Side-chain replacements in a minibinder against a VapC family toxin

The target is a type II toxin-antitoxin system VapC family toxin from Streptomycetaceae.

Target sequence: MLIVDTGPLVALLNRNDPDHQSCAELLESHNGELLVTPYVLTEACYLLAKYVSPDAEINLIEAAAAEDLIQVPTERHDLFRMAELM

Starting binder: SSPMEIVNELARLVDRNQSLSTIRPALVALIRAIERLARESGDAAFTRNGRHLREALANLDRADDEESAAAVRRQVYKAAGFTLLALYQFESQ

All structures and binding effects here are predicted by computation, not measured.

Q: The binder's Lys78 hydrogen-bonds to the target backbone at Leu27, His30 and Gly32, and rests against Glu28. What does Lys78 to His do?

A: The mutant scores below the starting design and has no reliable bound pose. Histidine probably lacks the reach and steady charge to engage that backbone.

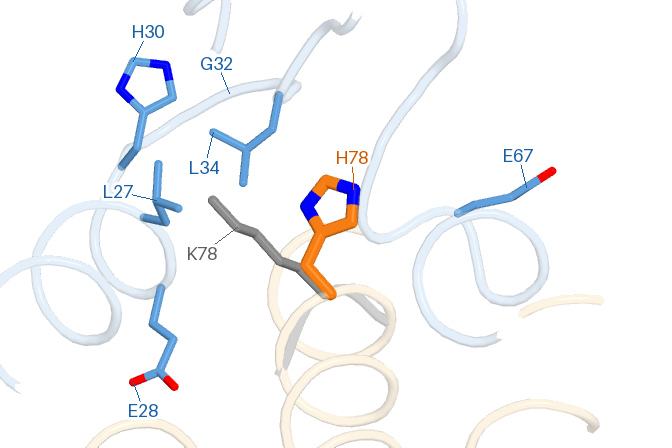
Lys78 to His, overlaid on the earlier pose near target Leu27, His30 and Gly32, with the old side chain gray, the new orange and target residues blue. Only one of the repeated predictions is pictured each time, with dashes for its possible hydrogen bonds; the text follows the consensus of the predictions, so the two can differ.

Q: Binder Leu85 lies against target Asn59 and Ala63. How does Leu85 to Met fare?

A: It is expected to hurt, and the binder's placement becomes uncertain. Branched leucine may fit here more snugly than flexible methionine.

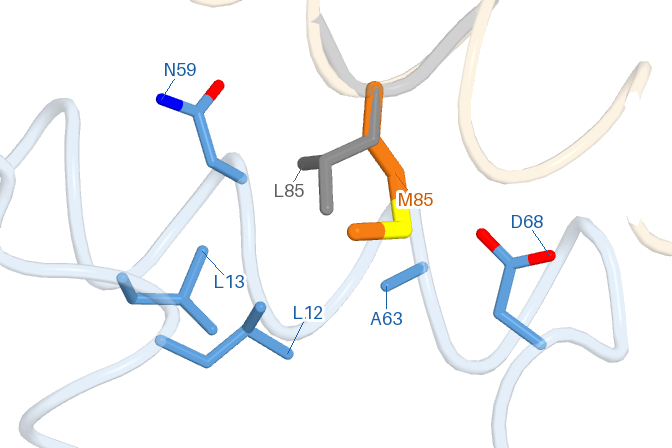
Leu85 to Met, overlaid on the earlier pose near target Asn59 and Ala63.

Q: Ala45, in the binder's third helix, only grazes target Arg15. What about Ala45 to Asp?

A: This scores far above the start and becomes the current lead. Asp45 forms a salt bridge with Arg15 and hydrogen bonds to target His20 and Gln21, so its carboxylate likely satisfies polar groups that alanine cannot. Contacts also shift elsewhere, with binder Leu85 now reaching target Leu12.

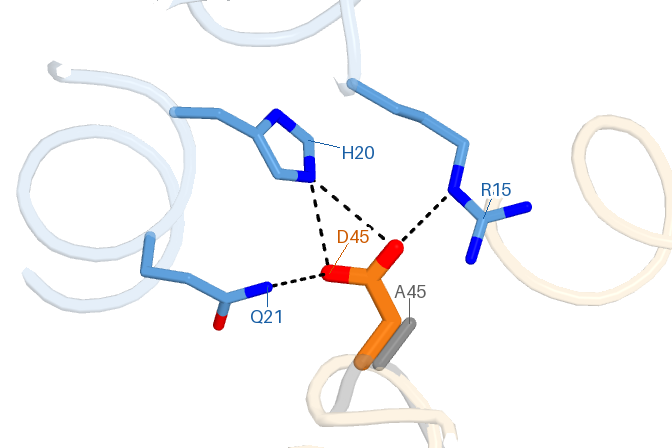
Ala45 to Asp, with target Arg15, His20 and Gln21.

Q: Binder Gln89 now hydrogen-bonds to the backbone of target Leu12 and leans on Arg15. What follows from Gln89 to Glu?

A: The mutant scores below the current lead. Glu89 still touches Arg15 but loses the backbone bond, plausibly because a carboxylate cannot donate a hydrogen bond as an amide can.

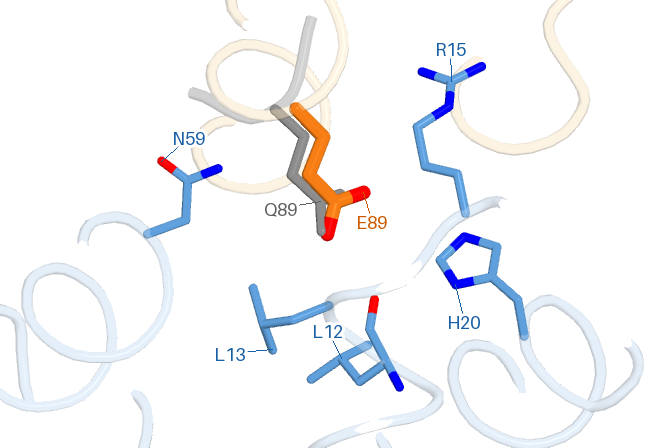
Gln89 to Glu, with target Leu12 and Arg15.

Q: Ser21, in the binder's second helix, has no lasting contact with the target. What does Ser21 to Ala do?

A: It scores about level with the current lead and is not kept. Alanine finds no steady partner either, which probably explains the result.

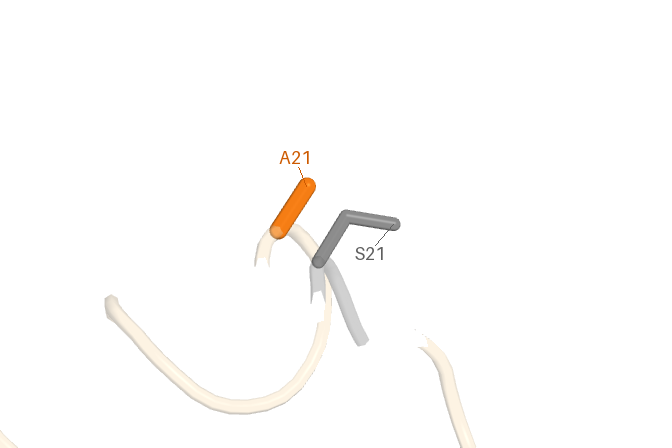
Ser21 to Ala, with no target residue close enough to draw.

Q: Phe82, in the binder's fourth helix, nestles among target Leu12, Leu27, Glu28 and Leu34. How does Phe82 to Gln compare?

A: It scores far below the current lead, and no dependable complex emerges. A polar amide is presumably a poor substitute for a large ring among leucines.

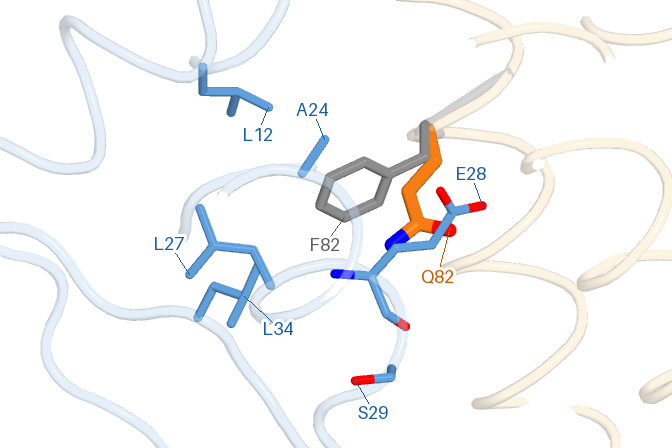
Phe82 to Gln, overlaid on the earlier pose near target Leu12, Leu27 and Leu34.

Q: Binder Ala44 sits against target Gln21. What happens with Ala44 to Gly?

A: The replacement is expected to hurt. Glycine hardly reaches Gln21, and losing the methyl group may also loosen the third helix.

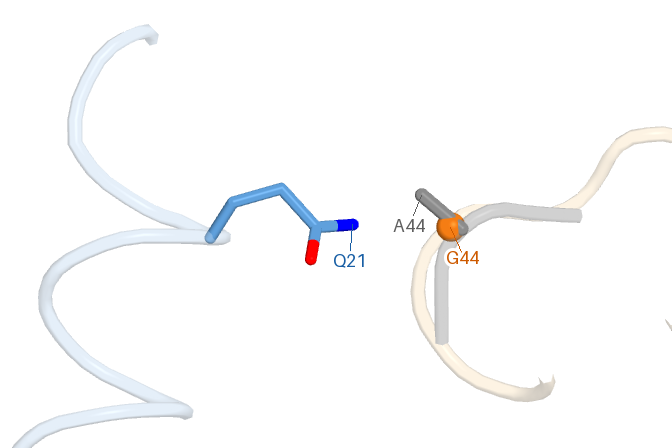
Ala44 to Gly, with target Gln21.

Q: Binder Tyr88 rests on target Glu62. Where does Tyr88 to Val land?

A: It scores above the current lead and is carried forward with Asp45. Val88 only brushes target Asn59, but binder Tyr77 gains a hydrogen bond to the backbone of target Ala66, and binder Leu85 meets Asn59. Binder Ser92 leaves target Asp55. The smaller side chain may let the fourth helix settle differently.

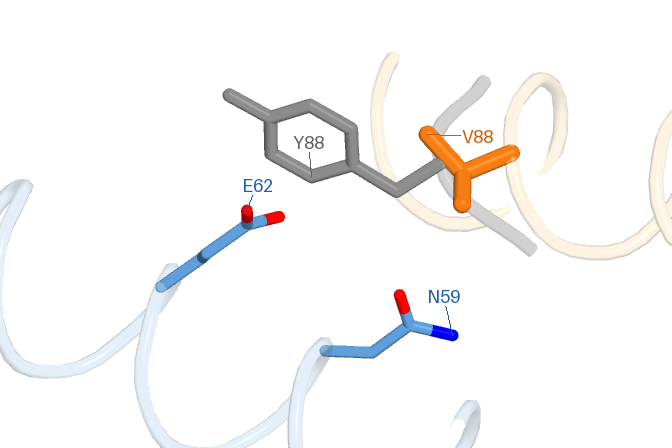
Tyr88 to Val, with target Asn59 and Glu62.

Q: In this lead, binder Gln89 lies against target Arg15. What about Gln89 to Asp?

A: The mutant scores far below the current lead. Asp89 forms a salt bridge with Arg15, but binder Asp45 loses its own, and the Tyr77 bond to the target disappears. The aspartates may compete for one arginine, so a new salt bridge need not be a net gain.

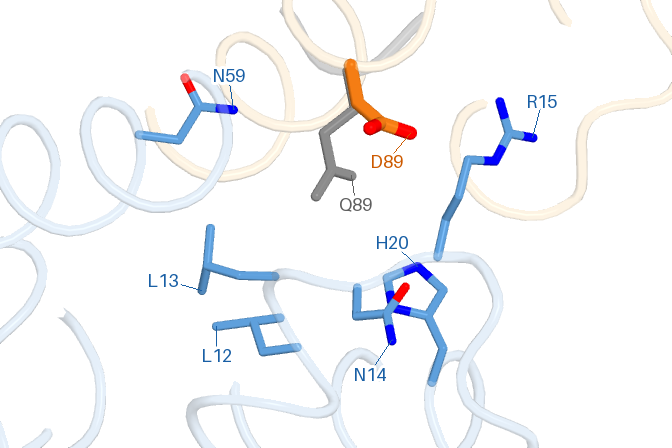
Gln89 to Asp, with target Leu12, Arg15 and His20.

Q: Binder Arg51 forms a salt bridge with target Glu25. What does Arg51 to His do?

A: It is expected to hurt badly. His51 makes no stable target contact, and binder Lys78 loses its bond to target Gly32. Histidine is likely too short and too weakly charged to pair with Glu25 from here.

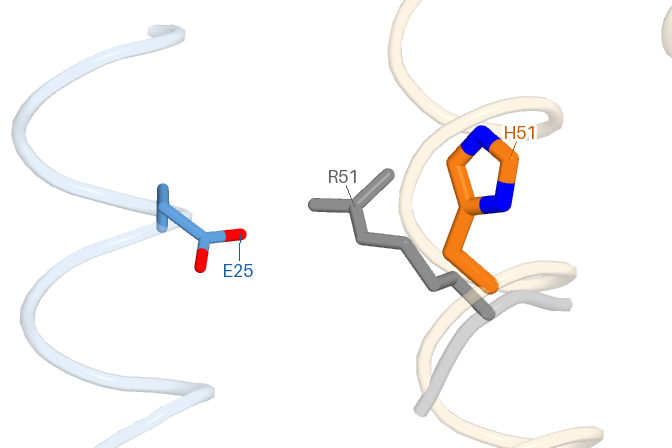
Arg51 to His, with target Glu25.

Q: Binder Ala79 makes only glancing contact with target Glu28. How does Ala79 to Tyr fare?

A: It scores far below the current lead, with no trustworthy pose. The ring may crowd the interface, though the contacts do not establish this.

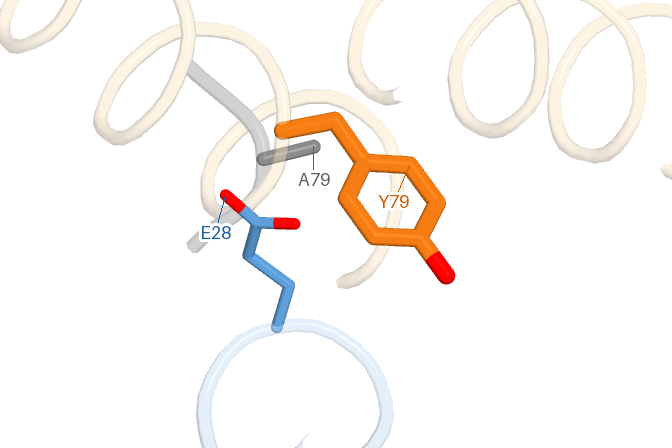
Ala79 to Tyr, with target Glu28.

Q: Binder His52 hydrogen-bonds to target Glu25 and touches Glu28 and Ser29. What comes of His52 to Arg?

A: This is expected to hurt greatly, and the binding arrangement is unresolved. Despite the nearby acids, histidine's compact shape may matter more than added positive charge.

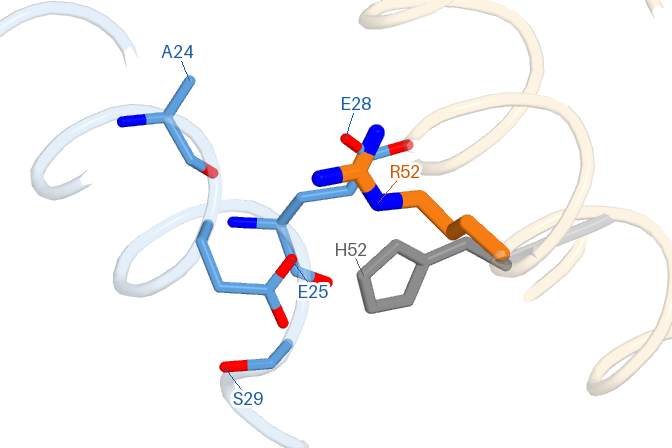
His52 to Arg, overlaid on the earlier pose near target Glu25, Glu28 and Ser29.

Q: Binder Asp45 pairs with target Arg15 and hydrogen-bonds to His20 and Gln21. What about Asp45 to Gly?

A: The mutant scores far below the current lead and cannot be placed reliably. Glycine, like the original alanine, offers no polar side chain, which likely accounts for much of the loss.

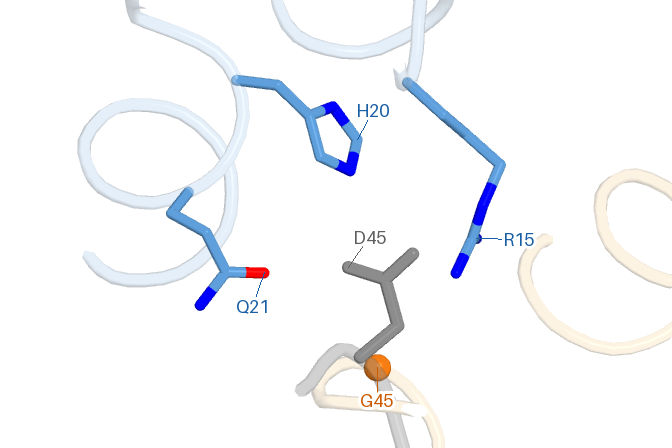
Asp45 to Gly, with target Arg15, His20 and Gln21.

Q: Binder Arg48 hydrogen-bonds to target Gln21, lies along Ala24 and Glu25, and forms a salt bridge with Glu28. How does Arg48 to Tyr compare?

A: It is expected to hurt severely, and no convincing pose results. A rigid, neutral ring probably cannot reproduce arginine's combination of reach and charge.

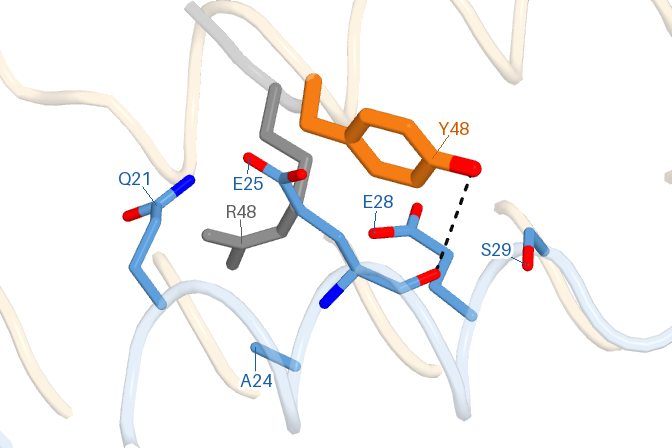
Arg48 to Tyr, with target Gln21, Ala24, Glu25 and Glu28.

Q: Ala11, in the binder's first helix, has no consistent target contact. What does Ala11 to Arg do?

A: This mutant scores far above the current lead and takes its place. Arg11 forms a salt bridge with target Asp68. Its length apparently adds an anchor without disturbing the others.

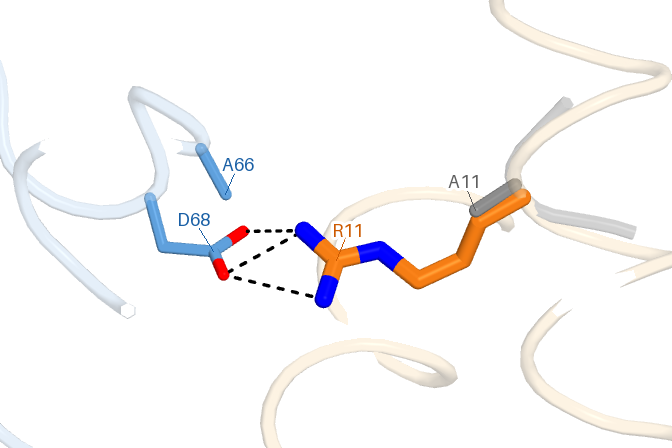
Ala11 to Arg, with target Ala66 and Asp68.

Q: Binder Phe82 still sits among target Leu12, Leu27, Glu28 and Leu34. What happens with Phe82 to Asp?

A: It scores far below the current lead, leaving the bound position uncertain. As with glutamine, lost hydrophobic packing is the likely cause, and Glu28 may also repel the new charge.

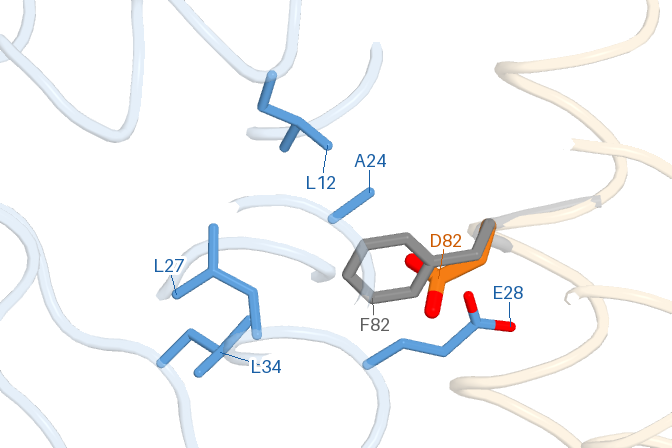
Phe82 to Asp, overlaid on the earlier pose near target Leu12, Leu27, Glu28 and Leu34.

The best design overall combines Ala11 to Arg, Ala45 to Asp and Tyr88 to Val. It scores far above the start, and its interface is predicted with confidence.

Final binder: SSPMEIVNELRRLVDRNQSLSTIRPALVALIRAIERLARESGDADFTRNGRHLREALANLDRADDEESAAAVRRQVYKAAGFTLLALVQFESQ

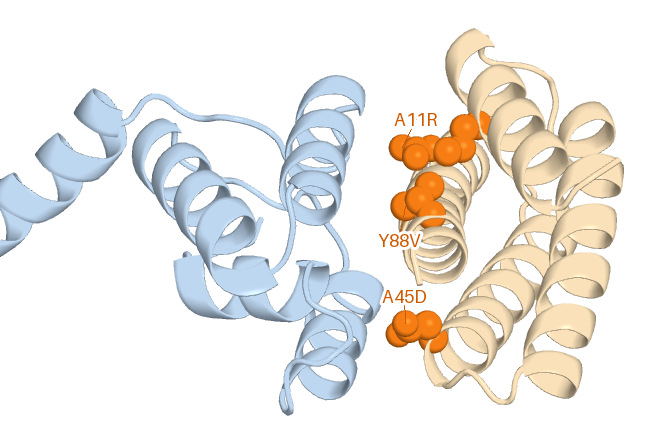
The final complex, with the target pale blue, the binder pale orange and side chains that differ from the start as orange spheres.

The predictions favor a binder with a hydrophobic center and well-placed polar groups around it. On the fourth helix, they favor phenylalanine at 82 against the target's leucines, leucine at 85, lysine at 78 for the target backbone, a neutral amide at 89, and valine over tyrosine at 88. On the third, they favor Asp45 facing target His20 and Gln21, with Arg48, Arg51 and His52 along target Glu25 and Glu28. Binder Asp43, never varied, holds the final salt bridge to target Arg15, while a long, positive side chain at 11 reaches target Asp68.

They disfavor polar replacements at binder position 82, acids at 89, glycine at 44 or 45, methionine at 85 and a bulky ring at 79. They also argue against trading the long basic side chains at 48, 51 and 78 for rings, or the histidine at 52 for arginine.